# A nanobody against the edge of a UPF0102 protein

The surface this nanobody covered took in a strand near the target's C-terminus, the loop following it, and a separate loop running into a helix. The target was the UPF0102 protein AUR63_03510, from Chromatiales.

Here is the target: MRRWWPVRRRPDPEPTDRRERGQQAEALALAHLERAGLTRLETNARAGRGEIDLILRDGDTLVFVEVRARKGGALVSAAESLSTRKCAKVRETAERLIARRPEWQALYCRFDVVAVTLAANRTPEIQWLPDAF

And here is the starting binder: QVQLQESGGGLVQAGGSLRLSCAASGSTDSDTLSGWYRQAPGKQRELLASIQVSGSTIYADSVKDRFTISRDNAKNTVYLQINSLKPEDTAVYYCNSLTVDDDDELTLYWGQGTQVTVSS

Numbering runs sequentially along each chain, without an antibody scheme. All structures and binding effects were computed, and would still need confirming by experiment.

At the start, the binder's framework lay along that strand, with Tyr37 and Gln44 hydrogen-bonded to the backbone of target Trp128 and Pro124. CDR1 and CDR2 met the terminal loop, while CDR3 paired its backbone with target Leu82 and Thr84. Each trial mutated the best design so far, which I'll call the template.

## CDR3 and the loop around target Leu82

For E105M, the model expected binding to rise. Glu105 in CDR3 had rested against target Ser81 and Ser83, and methionine kept both while also reaching Leu82. Binder Val100 picked up target Thr84 as well. A flexible, nonpolar chain probably suited the neighboring leucine better than a carboxylate did. This became the template.

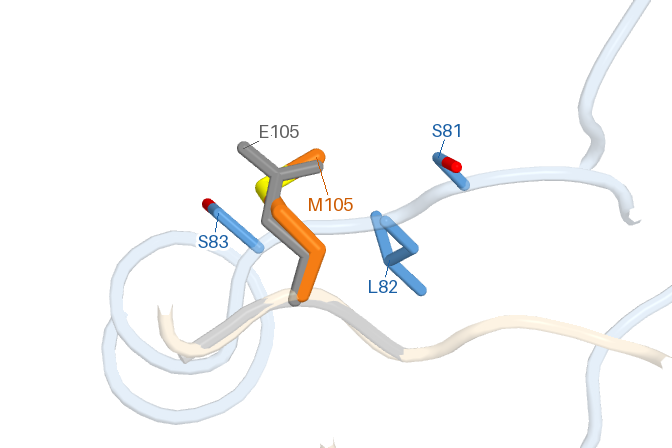
E105M beside target Ser81, Leu82 and Ser83, with the old side chain in gray, the new one in orange and target residues in blue. These views use one predicted model apiece and draw its polar contacts as dashes; some don't hold up in repeat predictions, and the text doesn't count them.

When L33N/S56H/M105I/L106W went into the binder, predicted affinity fell sharply. In the template, CDR1's Leu33 had lain against target Leu129, Asp131 and Ala132, and CDR2's Ser56 had grazed Asp131. Met105 and Leu106 had covered target Leu82, with Leu106 reaching Cys87 too. The variant could not be placed reliably and was dropped. Added polarity at 33 or bulk at 106 may have hurt, but neither was tested alone.

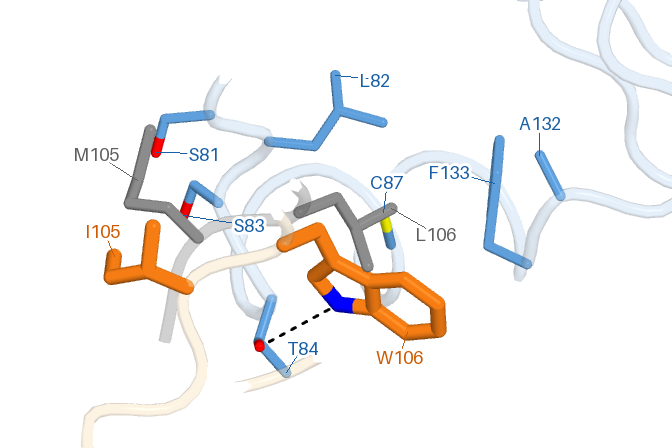
L106W and M105I near target Ser81, Leu82, Ser83, Thr84 and Cys87.

When T107N was introduced into the template, modelled binding held steady. Thr107 in CDR3 had touched target Ala79, whereas asparagine found no lasting partner, suggesting that this contact mattered little. The template kept its threonine.

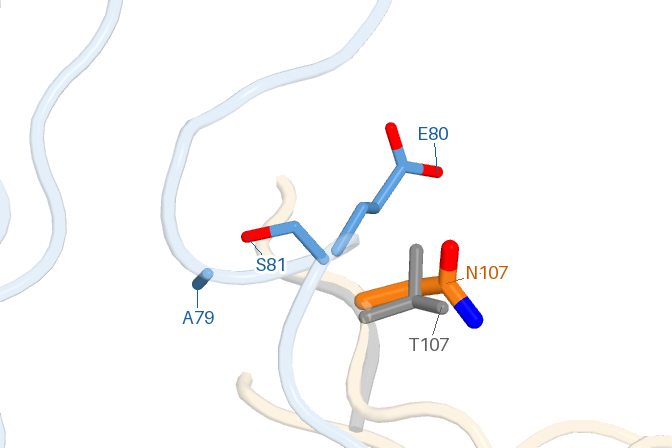
T107N with target Ala79, Glu80 and Ser81.

## CDR1, CDR2 and the target's terminal loop

If S56Y/I58L/L98Y/V100I was made, binding was likely to be far poorer. Binder Ser56 had sat near target Asp131, and Ile58 against Arg110 and Pro130. In CDR3, Leu98 and Val100 had met target Ala132 and Thr84. The new tyrosines might have crowded the interface, though without a dependable structure that remained a guess. Nothing was carried forward.

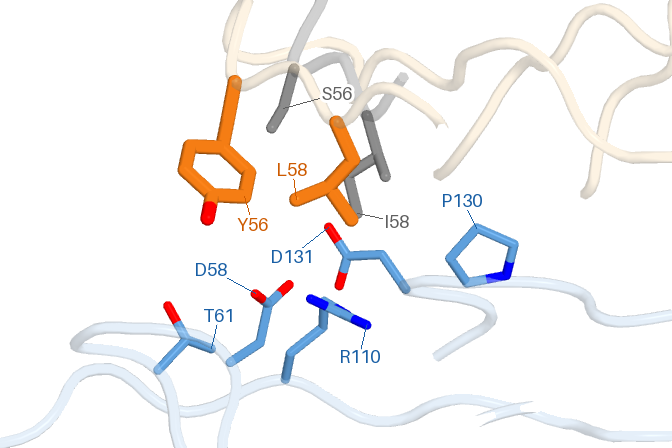
I58L and S56Y near target Arg110, Pro130 and Asp131.

Relative to the template, T32V/L33M/S50Y/Q52N was predicted to bind much worse. These positions all faced the terminal loop: binder Thr32 had brushed target Ala132, Leu33 had covered Leu129, Ser50 had rested on Pro130, and Gln52 had hydrogen-bonded to Asp131. Perhaps tyrosine could not fit where the small serine had been, but no trustworthy complex emerged to show it. The template stayed.

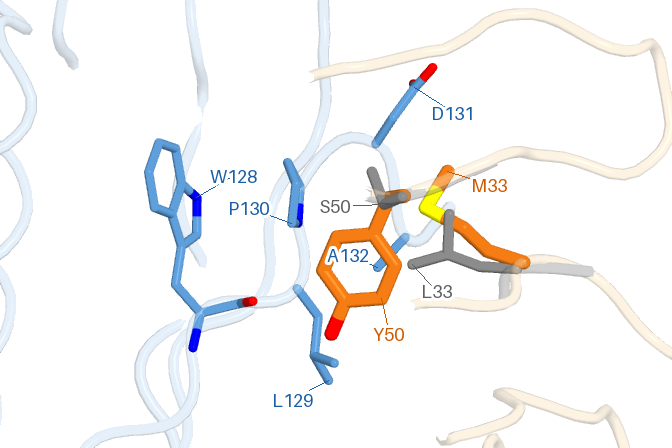
L33M and S50Y, laid onto the earlier design's pose, with target Trp128 through Ala132.

For L33F/Q52N, the model expected stronger binding. In CDR1, Phe33 kept leucine's contacts with target Leu129 and Ala132 and exchanged Asp131 for Pro130. In CDR2, the shorter Asn52 still hydrogen-bonded to the side chain of target Asp131, but gave up glutamine's packing and its bond to the backbone. Binder Thr32 gained a hydrogen bond to the backbone of target Ala132.

Aromatic rings often sit well against proline, so phenylalanine plausibly suited this nonpolar patch, although the trial could not divide the credit. Both mutations entered the template.

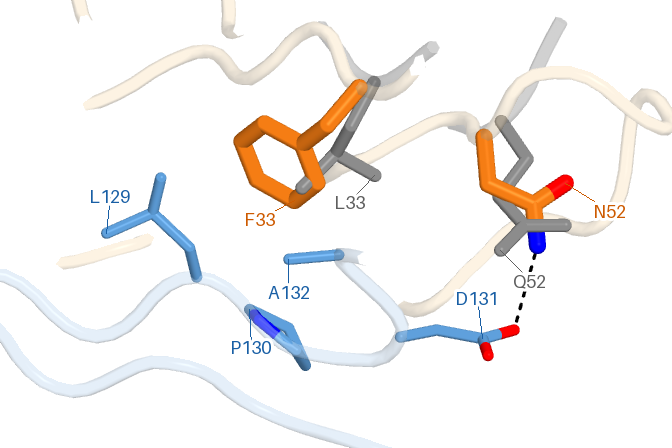
L33F and Q52N with target Leu129, Pro130, Asp131 and Ala132.

## The flank of CDR3 and both target loops

With S56Y/T107Y in the binder, computed affinity fell. Tyr56 only skimmed target Asp131, as serine had, while Tyr107 met target Ser81 in place of Ala79. Binder Asn52 even gained packing against Asp131. These contacts did not explain the decline, and the pair was discarded.

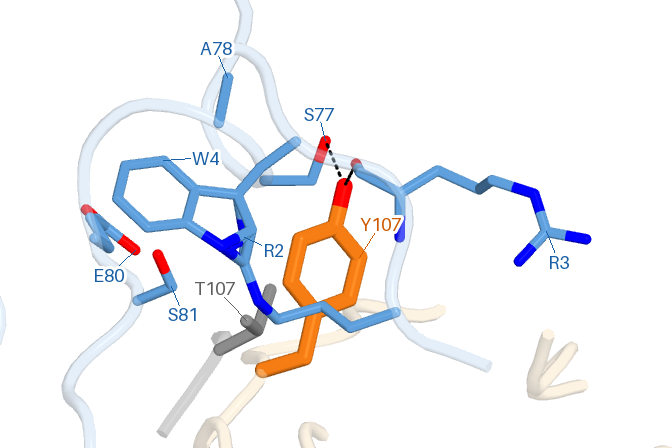
T107Y with target Glu80, Ser81 and the N-terminal residues Arg2, Arg3 and Trp4.

When T107V was introduced, predicted binding stayed about level. Valine, which swaps threonine's hydroxyl for a methyl, let go of target Ala79. Binder Leu108 lost the backbone pairing and packing it had with target Glu80 in this template, and the backbone of binder Asp104 lost its bond to the side chain of target Thr84. Apparently these contacts were dispensable. The template was unchanged.

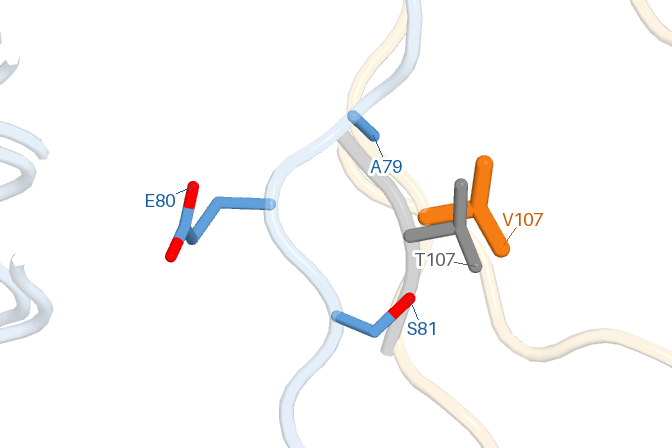
T107V beside target Ala79, Glu80 and Ser81.

If T32D/I58P/M105I/T107F was made, binding was expected to be much poorer. The mutations involved binder Thr32's bond to target Ala132, Ile58's packing against Arg110 and Pro130, and CDR3's contacts with Ala79 and Ser81 through Ser83. Aspartate may have been repelled by target Asp131, or proline may have distorted CDR2, but the model found no convincing arrangement. The variant was set aside.

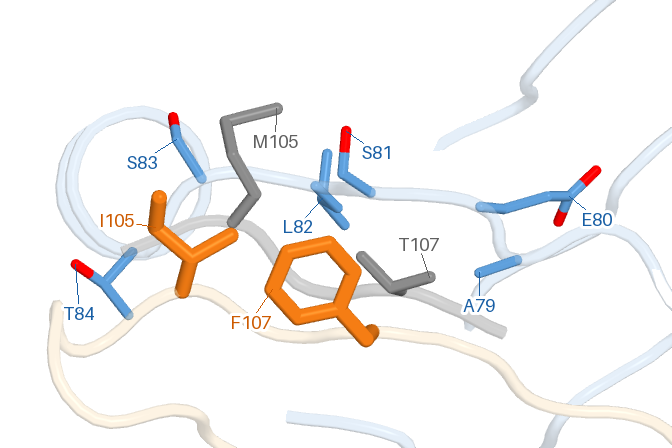
M105I and T107F along target Ala79 through Thr84.

Compared with the template, F33Y/T107G was predicted to bind far worse. Tyr33 touched the same target residues as phenylalanine: Leu129, Pro130 and Ala132. Gly107 left target Ala79 and hardly reached Glu80, and binder Met105 slipped off target Leu82. A hydroxyl in a nonpolar patch could have been costly, or glycine could have loosened CDR3. Neither mutation was kept.

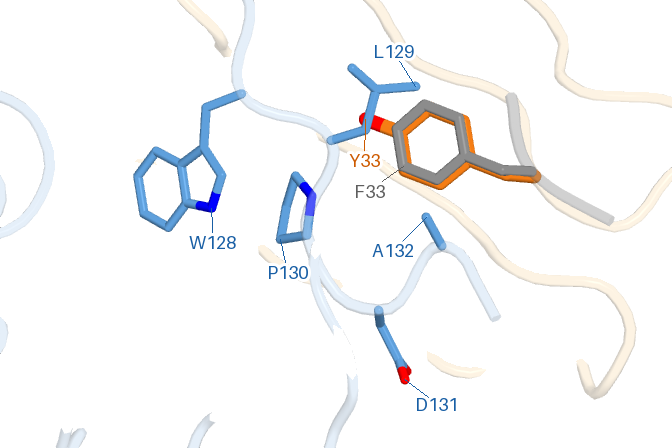
F33Y against target Trp128 through Ala132.

For L106V, the model expected binding to fall. This CDR3 residue still paired its backbone with target Leu82 and packed against it, but no longer reached Cys87. Elsewhere, binder Leu98 gained target Leu129, and binder Leu108 lost Glu80. Since losing Glu80 had been harmless with T107V, valine's shorter reach was the likelier cause. Leucine stayed.

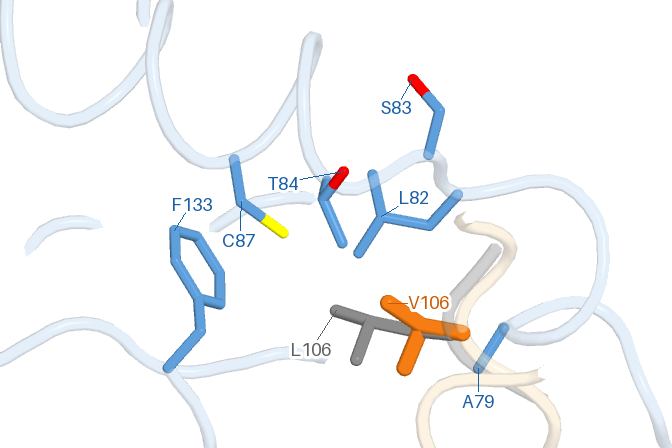
L106V near target Leu82, Ser83, Thr84 and Cys87.

Putting F33W/I58V/T107S/L108F into the binder lowered predicted affinity steeply. It enlarged Phe33 and Leu108, which had both leaned on target Leu129, and trimmed the side chains at 58 and 107 that had met target Arg110, Pro130 and Ala79. Crowding around Leu129 was one possibility, but the complex was too uncertain to tell. The template stood.

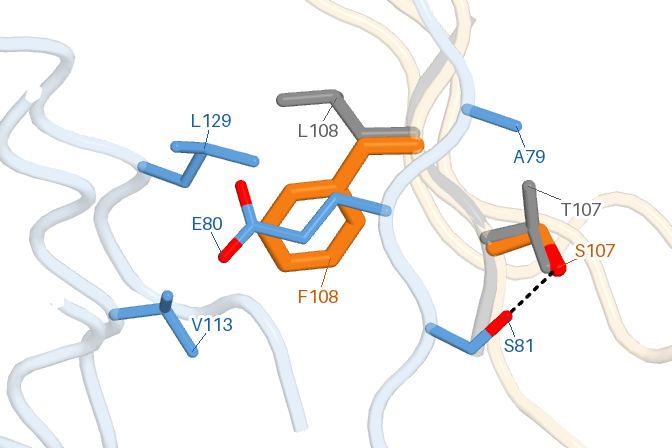
L108F and T107S with target Ala79, Glu80, Ser81, Val113 and Leu129.

## Around target Asp131 and Thr84

When S56R/I58N/D104N/T107N was introduced into the template, modelled binding improved. In CDR2, Arg56 formed a salt bridge with target Asp131, which serine had scarcely reached, and Asn58 kept Pro130 but released Arg110. In CDR3, Asn104 retained packing and backbone pairing with target Thr84 while losing the bond to its side chain, and Asn107 again had no steady partner.

Binder Asn52 added packing against target Asp131 and a bond to its backbone. Binder Leu98 gained target Leu129, while Leu108 lost Glu80. A long, positive side chain facing an aspartate offered an appealing explanation, but Arg56 was never tested alone. All four mutations joined the template.

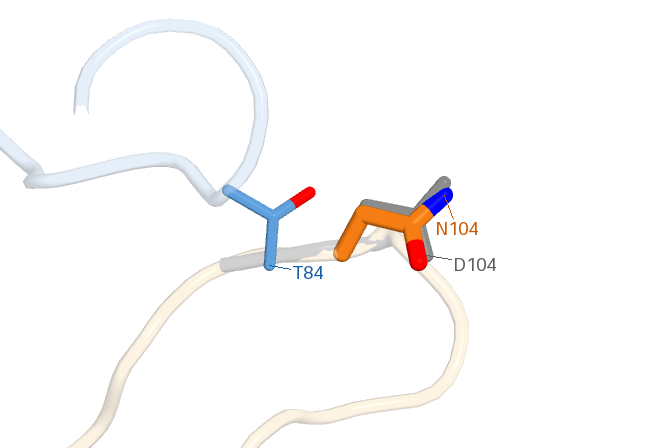
D104N beside target Thr84.

If F33Y/M105D was made, binding was likely to be far weaker. Binder Phe33 had covered target Leu129, Pro130 and Ala132, and Met105 had lain across Ser81, Leu82 and Ser83. No reliable placement was found for the variant. Both mutations added polarity at packing sites, which fitted the earlier results with Tyr33 and Glu105 without singling out either. The pair was dropped.

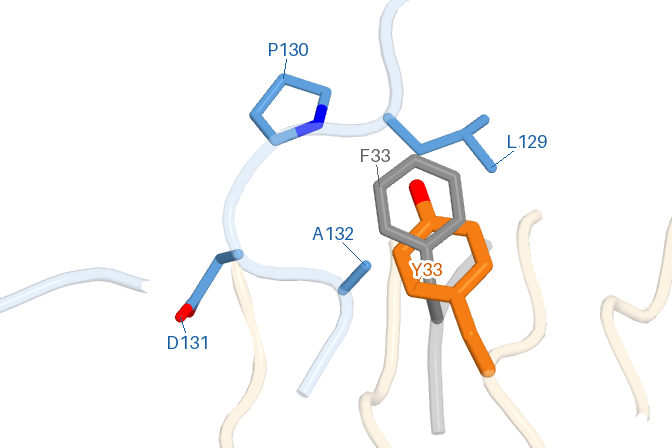
F33Y with target Leu129, Pro130, Asp131 and Ala132.

Relative to the template, F33L/N52K was expected to bind worse. Leu33 held target Leu129 and Ala132 but lost Pro130, and Lys52 replaced asparagine's hydrogen bonds to target Asp131 with a salt bridge. Binder Thr32 lost its bond to target Ala132, and Leu98 shifted from Leu129 to Ala132. The new charge pair seemingly did not repay those losses, and the template was retained.

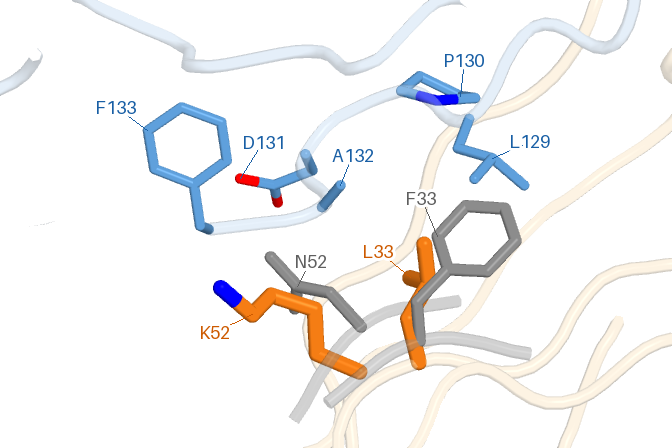
F33L and N52K along target Leu129 through Phe133.

## The whole interface

The best design carried L33F/Q52N/S56R/I58N/D104N/E105M/T107N. Its interface was modelled with confidence, and it was predicted to bind far better than the starting nanobody.

Here is its sequence: QVQLQESGGGLVQAGGSLRLSCAASGSTDSDTFSGWYRQAPGKQRELLASINVSGRTNYADSVKDRFTISRDNAKNTVYLQINSLKPEDTAVYYCNSLTVDDDNMLNLYWGQGTQVTVSS

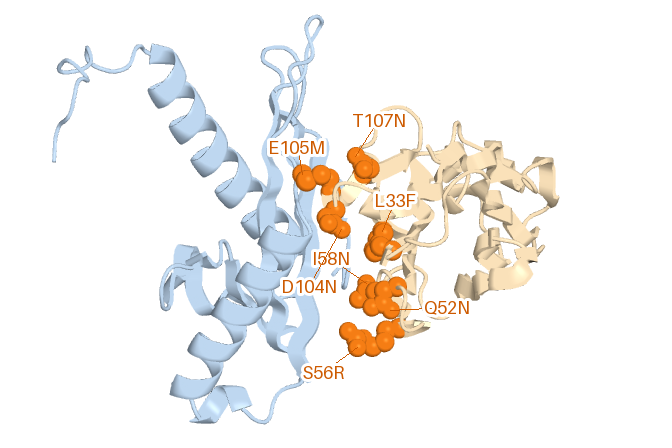
The final complex, with the target in pale blue, the binder in pale orange and side chains that differ from the start as orange spheres.

So what did this target want? At its terminal loop, the predictions favored phenylalanine at binder position 33, over target Leu129, Pro130 and Ala132, together with a small amide at 52 and arginine at 56 to engage Asp131. Each arrived with other mutations, so the support was for combinations. The framework's Tyr37, Gln44, Leu47 and Trp110 lined the target's strand in the final design, but were never varied.

At the other loop, the predictions favored keeping CDR3's backbone paired with target Leu82 and Thr84, with flexible, nonpolar methionine at 105 and a leucine at 106 long enough to reach Cys87. Position 107 accepted threonine, valine or asparagine.

They argued against an acid at 105 or a shortened side chain at 106. More tentatively, they also disfavored polar groups at 33 and extra aromatic bulk elsewhere in the CDRs, changes that appeared only in combinations predicted to bind worse.